How does an antibody grip a mostly helical surface where arginines and histidines sit among aromatic and aliphatic side chains? It has to cover the greasy parts while giving the polar groups something in exchange for the water they lose. That was the problem posed by this site on an archaeal DUF1059 domain-containing protein.

Target sequence: MFYISCTYKIMATFLYKCRDVGYDCGFEFSAHSRDDLMPRIRIHSRYAHNIYEMTDEMKKKVEEAIKQID

Starting antibody Fv: VH: EVQLVQSGAEVKKPGESLKISCKGSGYTFTDYWIGWVRQMPGKGLEWMGMINPRSSITYYSEKFKVQVTISADKSISTAYLQWSSLKASDTAMYYCARLSDWDYGAYDYWGQGTLVTVSS VL: DIVMTQTPLSLSVTPGQPASISCRSSQSLLDSDGDLFLHWYLQKPGQSPQLLIYEASNRASGVPDRFSGSGSGTDFTLKISRVEAEDVGVYYCMQNLRRSSTFGQGTKVEIK

Folding the sequences together gives this model.
Amino acid sequence: MFYISCTYKIMATFLYKCRDVGYDCGFEFSAHSRDDLMPRIRIHSRYAHNIYEMTDEMKKKVEEAIKQID
Amino acid sequence: EVQLVQSGAEVKKPGESLKISCKGSGYTFTDYWIGWVRQMPGKGLEWMGMINPRSSITYYSEKFKVQVTISADKSISTAYLQWSSLKASDTAMYYCARLSDWDYGAYDYWGQGTLVTVSS
Amino acid sequence: DIVMTQTPLSLSVTPGQPASISCRSSQSLLDSDGDLFLHWYLQKPGQSPQLLIYEASNRASGVPDRFSGSGSGTDFTLKISRVEAEDVGVYYCMQNLRRSSTFGQGTKVEIK
Repeated sequence: MFYISCTYKIMATFLYKCRDVGYDCGFEFSAHSRDDLMPRIRIHSRYAHNIYEMTDEMKKKVEEAIKQID
Repeated sequence: EVQLVQSGAEVKKPGESLKISCKGSGYTFTDYWIGWVRQMPGKGLEWMGMINPRSSITYYSEKFKVQVTISADKSISTAYLQWSSLKASDTAMYYCARLSDWDYGAYDYWGQGTLVTVSS
Repeated sequence: DIVMTQTPLSLSVTPGQPASISCRSSQSLLDSDGDLFLHWYLQKPGQSPQLLIYEASNRASGVPDRFSGSGSGTDFTLKISRVEAEDVGVYYCMQNLRRSSTFGQGTKVEIK
């Protein structure tokens, strides 16, 4: 008799809320990695807040605002 | 369901003015830029410009900067493309498209097009 | 203005065979954060354009996995692993690195 071992992958969920970095903005985005979030946050900042290049300070604030919710 | 619905086809004479429209529905209109794209008969796509309906910030292609005006009325979820004096060379299909600023910065939904014919 | 150059301008493909379309930009489309501002659109006969690939390599929702995009800097490629009849139309690359955008000339794909 063969047993199939089912190892469920724990999928982390990371959440960013634009309001958490000081904008009066309803943008929220979640992803399974921080690396998947950052490009979306940059695109949103470009078009919603006219930020075509984030400063190192802003990048740090954004990264600190990302929360794991699983 | 996201929709961009454009005004109907136009037949005009050189020298006449024209304003065509693009109405967005099924999403928050002010969250997305609206771009305008020209396609001359049998030719490729040409980006004309775009507007942010929330801020009214507008960018133009250098080719079209003095030829057209792009505007929006956010209270009725509508963007416009306007000529003060049409030329025969303005005969083309005109598309509007919405630029995503939530996800990936690409034009993800397009209107059905407005055919403008300018002939004497 | 950033000039976008597509090759070939026309392509006749036997059904089930691969197709490859090149797009070259006059300036790098990779920004200082590592984002690529190159997108691919398909315009099927008599239809509005539709988004196919965004940011060089990501398929838009509902796009079959036979479509793939690659490239960086100034050289980009769209590949269709097995061309089907529904893939006929004109393919455009587009850049929006800054506040203005530019389309390539288009590549017409036909079945032969």

Every structure and binding effect here was predicted by computer, and none was measured at the bench. Numbering runs sequentially along each chain and follows no antibody scheme. Each variant was built on, and compared with, the current lead, meaning the best design up to then.

If I had to sum up the prediction for heavy-chain W33Q, it'd be "far better". The starting antibody had no reliable binding geometry, whereas glutamine in CDR-H1 hydrogen-bonded to the backbone of target Y47. A slimmer, polar side chain probably suited that backbone better than a bulky indole. This became the current lead.

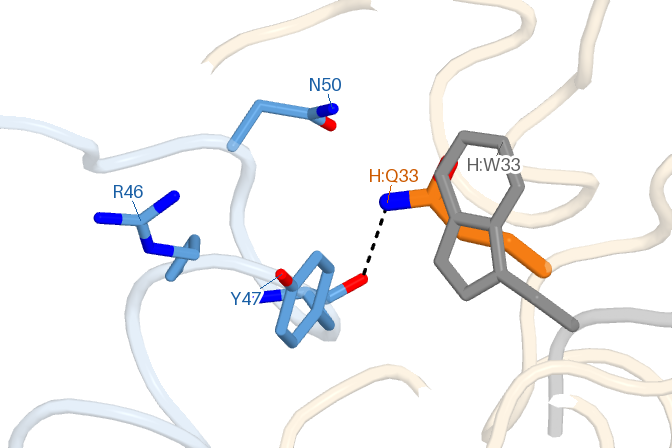
Heavy-chain W33Q, with the old side chain gray, the new one orange, and target R46, Y47 and N50 blue. These views use one predicted model apiece and draw its polar contacts as dashes; a bond that most other predictions lack is treated as absent in the text.

Next to the current lead, heavy-chain G105R with light-chain L97V was predicted to bind far worse. In CDR-H3, G105 had grazed target I43 and Y47, while the L97 backbone in CDR-L3 had hydrogen-bonded to target R46. The variant could not be placed reliably, perhaps because arginine needed too much room.

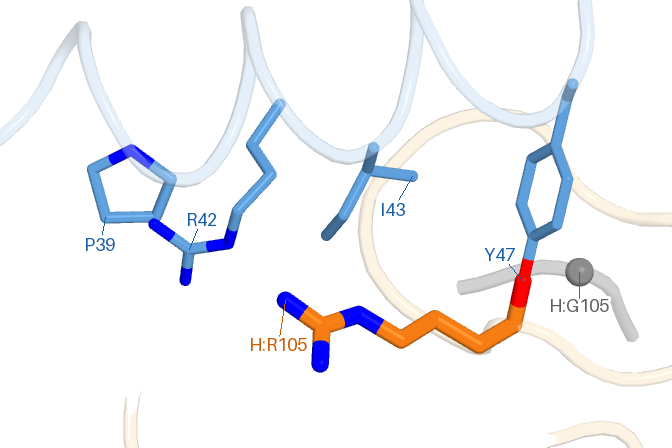
Heavy-chain G105R with target P39, R42, I43 and Y47.

Heavy-chain R54A plus Y104H amounted to a predicted setback. Alanine gave up arginine's glancing CDR-H2 contacts with target D24, C25, A48 and H49. In CDR-H3, the smaller, more polar histidine only brushed target I43, where tyrosine had packed. Heavy-chain S55 and I57 also lost contacts with target N50.

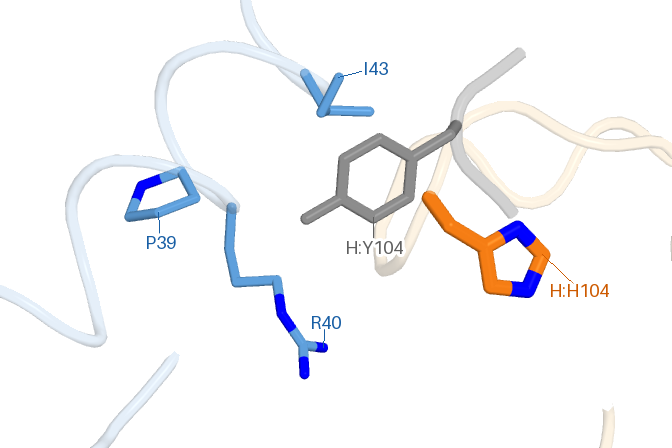
Heavy-chain Y104H beside target P39, R40 and I43.

Heavy-chain Q33L with light-chain D33W made the modelled antibody far less sticky. Leucine could not supply glutamine's hydrogen bond to target Y47, nor tryptophan the salt bridge from CDR-L1 to target R42. Either loss might explain why no dependable complex emerged.

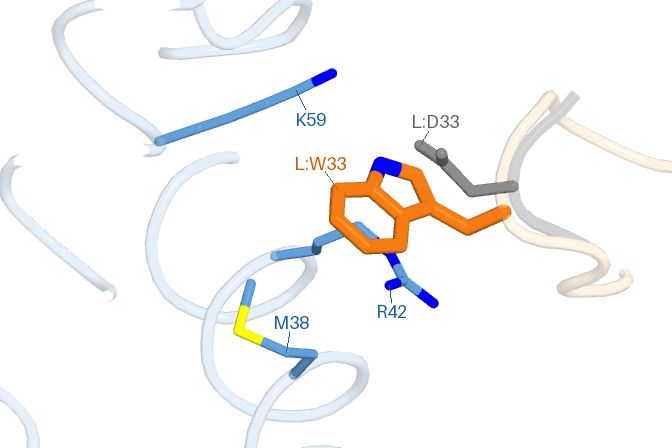
Light-chain D33W, overlaid on the earlier pose, with target M38, R42 and K59.

The computed verdict on heavy-chain Y104F with light-chain R99W was much weaker binding. Tryptophan in CDR-L3 lay against target Y52 as arginine had, but phenylalanine scarcely reached target I43. Heavy-chain D101 also lost its contacts with target I43 and H44, which gains elsewhere apparently failed to offset.

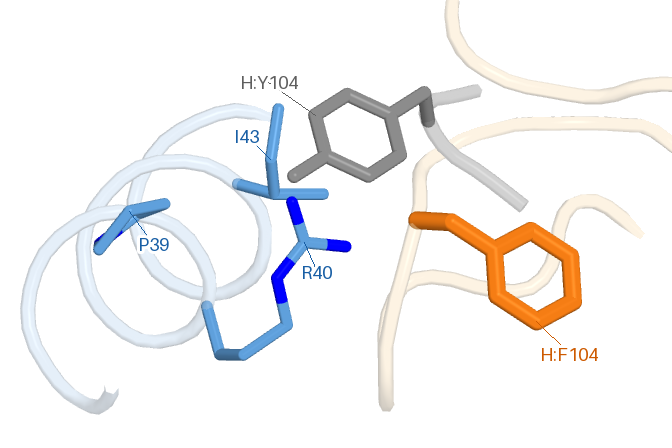
Heavy-chain Y104F near target P39, R40 and I43.

Checked computationally, heavy-chain D101N with light-chain D35G looked like an upgrade. Asparagine in CDR-H3 kept aspartate's hydrogen bond to target H44, added backbone hydrogen bonding to it, and traded packing on target I43 for A48. Glycine surrendered a CDR-L1 salt bridge to target R42, while light-chain F37 settled against target Y47. A neutral amide may have been easier to bury than a carboxylate, though neither replacement was tested alone. Both were carried forward.

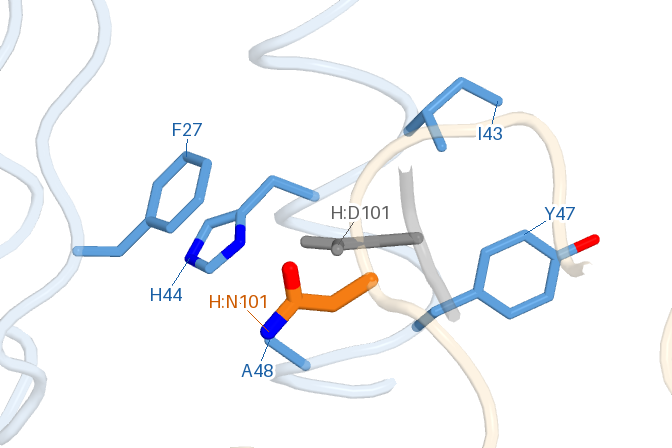
Heavy-chain D101N among target F27, I43, H44, Y47 and A48.

In brief, heavy-chain N101T with light-chain R99H was predicted to be far worse. Histidine still met target Y52, and threonine still covered target Y47 and A48, but the hydrogen bonds and packing with target H44 vanished. The short, branched threonine seemed a poor substitute for the amide.

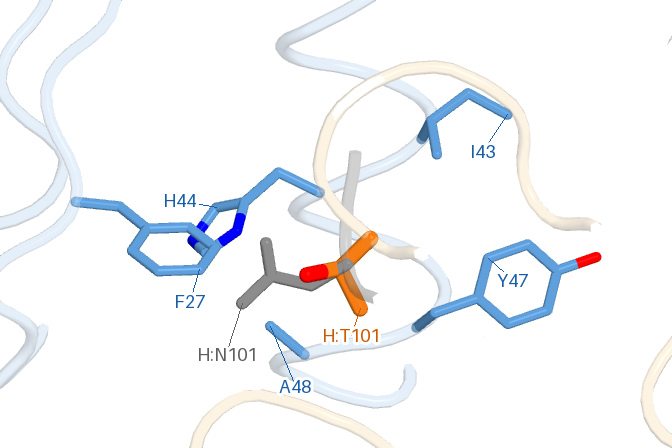
Heavy-chain N101T with target H44, Y47 and A48.

Against the current lead, heavy-chain G105K bound worse in the prediction. Glycine had lightly touched target Y47; lysine found no lasting partner, and heavy-chain N101 stopped packing against target H44. The long side chain probably disturbed how the loop sat.

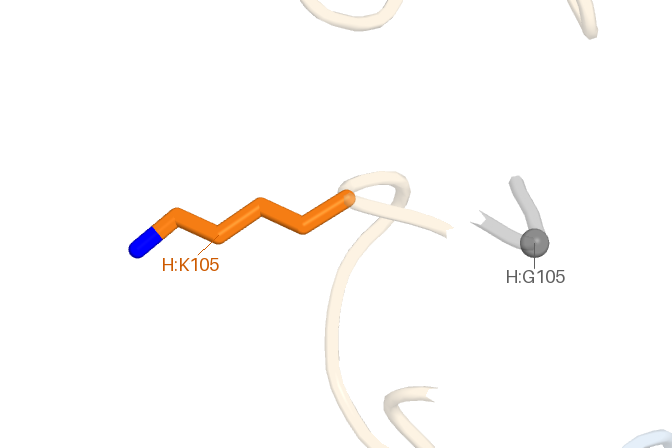
Heavy-chain G105K, with the old binder overlaid on the new pose and no target residue close enough to draw.

The summary for heavy-chain G105D was a large predicted setback. Where glycine had skimmed target Y47, aspartate left no convincing bound arrangement. Since both charges had now fared badly, glycine's small size or backbone freedom was probably what mattered.

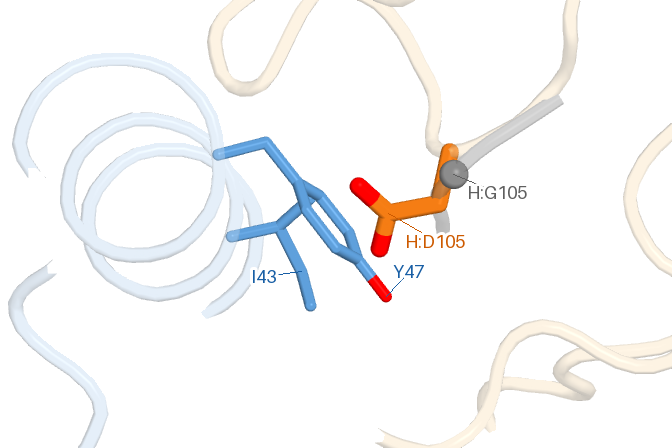
Heavy-chain G105D, overlaid on the earlier pose, with target I43 and Y47.

Heavy-chain D103P with light-chain R99K rendered the antibody stickier in the model. Aspartate had only brushed target R40 and I43, whereas proline's backbone accepted a hydrogen bond from R40, possibly because the ring stiffened CDR-H3 in a useful shape. Lysine preserved the packing against target Y52, and the light-chain N96 backbone gained a hydrogen bond to target R46. Both replacements entered the current lead, sharing the credit.

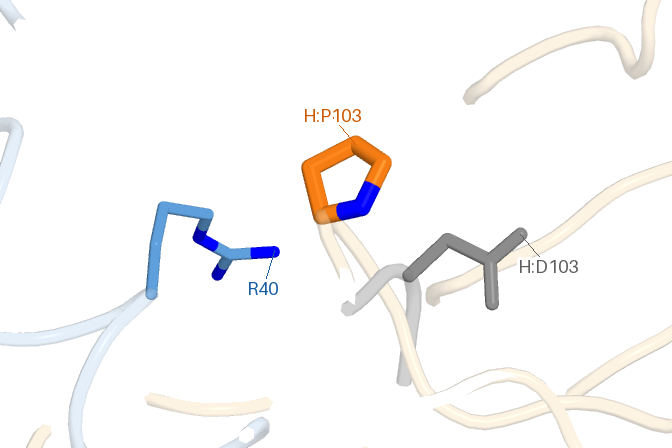
Heavy-chain D103P beside target R40.

My reading of the prediction was that light-chain N96M left binding about unchanged. This CDR-L3 position kept its backbone hydrogen bonds to target R46 and Y47, exchanging a side-chain hydrogen bond to Y47 for packing. That packing may have offset losses elsewhere, including light-chain F37 against Y47. The current lead kept asparagine.

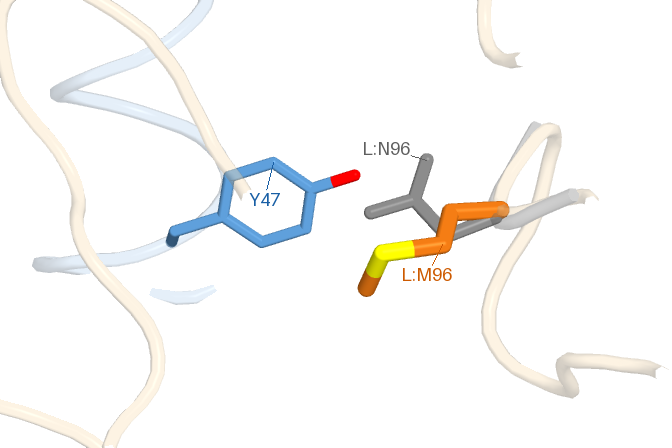
Light-chain N96M beside target Y47.

Once modelled, heavy-chain N52S with light-chain K99F looked like a major downgrade. Asparagine in CDR-H2 had hydrogen-bonded to target N50 and the A48 backbone; serine, presumably too short, hardly reached N50. Phenylalanine stayed against target Y52, but heavy-chain I57 and Y59 lost their packing on target N50 and Y52.

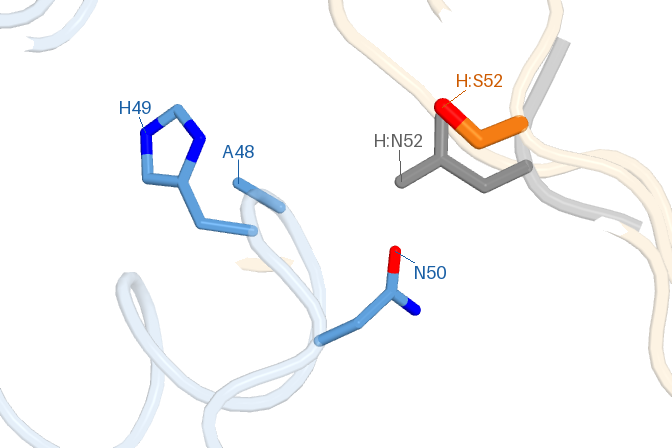
Heavy-chain N52S with target A48, H49 and N50.

For heavy-chain Y32W plus W102I, the short version of the prediction was "far worse". The enlarged CDR-H1 ring still rested on target F27. In CDR-H3, isoleucine kept target F29 but lost R40, suggesting that the broad indole had been needed to span both. The salt bridge from light-chain E55 to target R40 also disappeared.

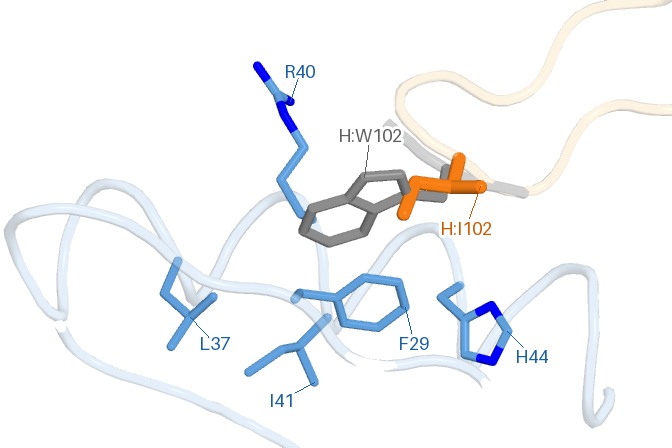
Heavy-chain W102I among target F29, L37, R40, I41 and H44.

Compared with the current lead, light-chain E55N plus K99L was expected to bind far more weakly. Leucine maintained contact with target Y52, but neutral asparagine in CDR-L2 could not replace glutamate's salt bridge to target R40. Heavy-chain P103 lost its hydrogen bond to R40 too, so glutamate may have been positioning that arginine.

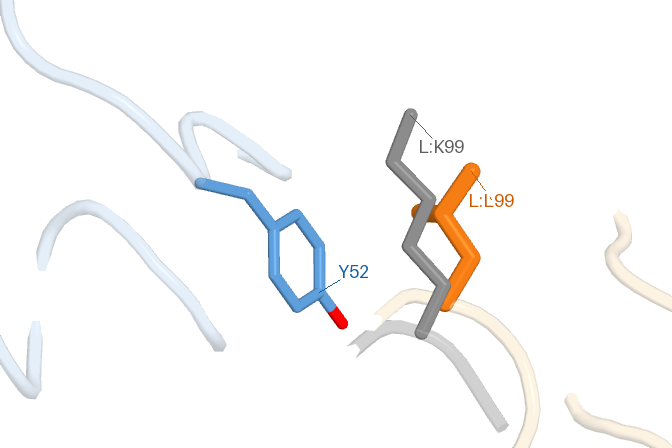
Light-chain K99L beside target Y52.

Heavy-chain Y32H with light-chain N96S came out as a severe computed setback. Histidine lost tyrosine's aromatic packing against target F27. Serine kept hydrogen bonding to target Y47 but dropped the backbone link to target R46. Either could have been responsible.

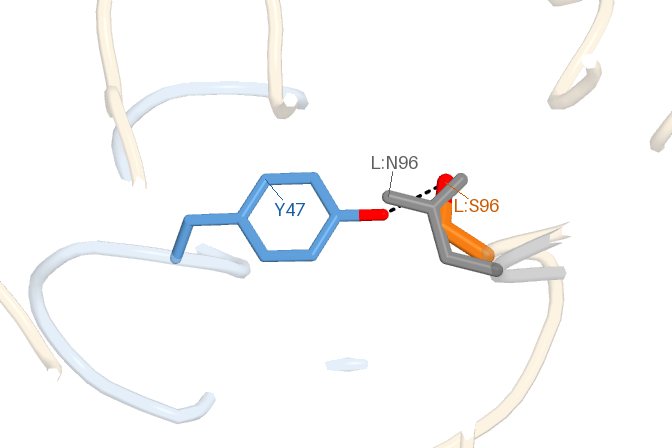
Light-chain N96S next to target Y47.

Heavy-chain N52T with light-chain D31E left the modelled antibody less sticky. Threonine retained a hydrogen bond to target N50 but lost the packing there and the bond to target A48. The longer glutamate in CDR-L1 turned a faint contact with target R46 into a salt bridge. However, light-chain R98 now sat near that like charge, and light-chain N96 lost its bond to R46, plausibly cancelling the benefit.

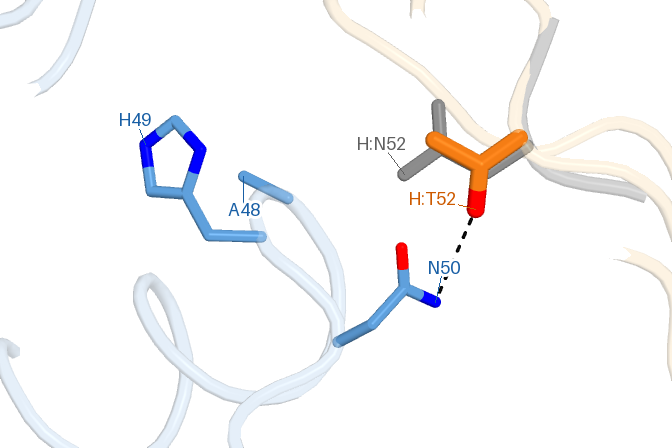
Heavy-chain N52T with target A48, H49 and N50.

Going by the prediction, heavy-chain N101Q weakened binding. Glutamine reproduced asparagine's contacts and also reached target F27, while target N50 switched its hydrogen bond from heavy-chain Q33 to S55. These contacts did not clearly explain the decline.

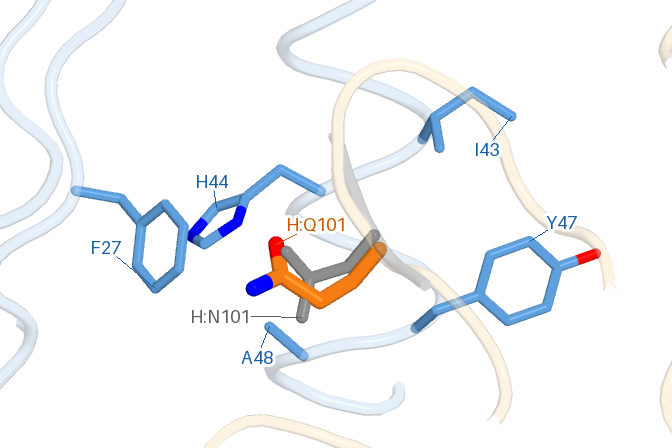
Heavy-chain N101Q among target F27, H44, Y47 and A48.

On the computer, heavy-chain P103D plus G105T looked like a steep downgrade. Restoring aspartate removed the backbone hydrogen bond to target R40, and light-chain N96 lost its bond to target R46. Threonine packed against target I43 and Y47 more fully than glycine had, apparently without compensating.

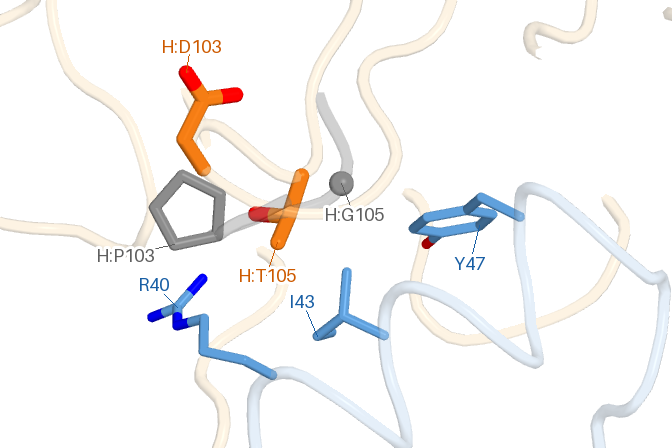
Heavy-chain G105T and P103D with target R40, I43 and Y47.

The best design overall carried heavy-chain W33Q, D101N and D103P with light-chain D35G and R99K. It had a confidently modelled interface and was predicted to bind far better than the start.

Final sequence: VH: EVQLVQSGAEVKKPGESLKISCKGSGYTFTDYQIGWVRQMPGKGLEWMGMINPRSSITYYSEKFKVQVTISADKSISTAYLQWSSLKASDTAMYYCARLSNWPYGAYDYWGQGTLVTVSS VL: DIVMTQTPLSLSVTPGQPASISCRSSQSLLDSDGGLFLHWYLQKPGQSPQLLIYEASNRASGVPDRFSGSGSGTDFTLKISRVEAEDVGVYYCMQNLRKSSTFGQGTKVEIK

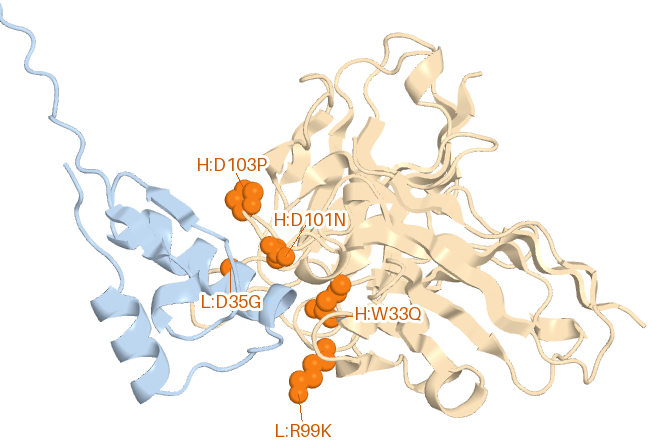
The final complex, with the target pale blue, the binder pale orange, and side chains that differ from the start as orange spheres.

For this target, the predictions favored neutral amides at the polar center of the site: heavy-chain Q33 for the target's Y47 backbone and N50, heavy-chain N52 for its A48 backbone and N50, and heavy-chain N101 for its H44, where even glutamine fared worse. Around these they favored aromatic cover, with heavy-chain Y32 on target F27, heavy-chain W102 across target F29 and R40, and light-chain F37 over target I43, R46 and Y47.

The target's arginines were best served by acidic light-chain E55 and D33, facing R40 and R42, and by backbone hydrogen bonds, from heavy-chain P103 to R40 and light-chain N96 and L97 to R46. Light-chain position 96 tolerated methionine. Every residue tried at light-chain 99 reached target Y52, so lysine's own contribution remained uncertain.

The predictions argued against adding a side chain at heavy-chain G105, shrinking the contacting aromatics, shortening the central amides, or removing the charge at light-chain D33 or E55. Of these warnings, the one about glycine was the firmest, because the others rested on paired replacements.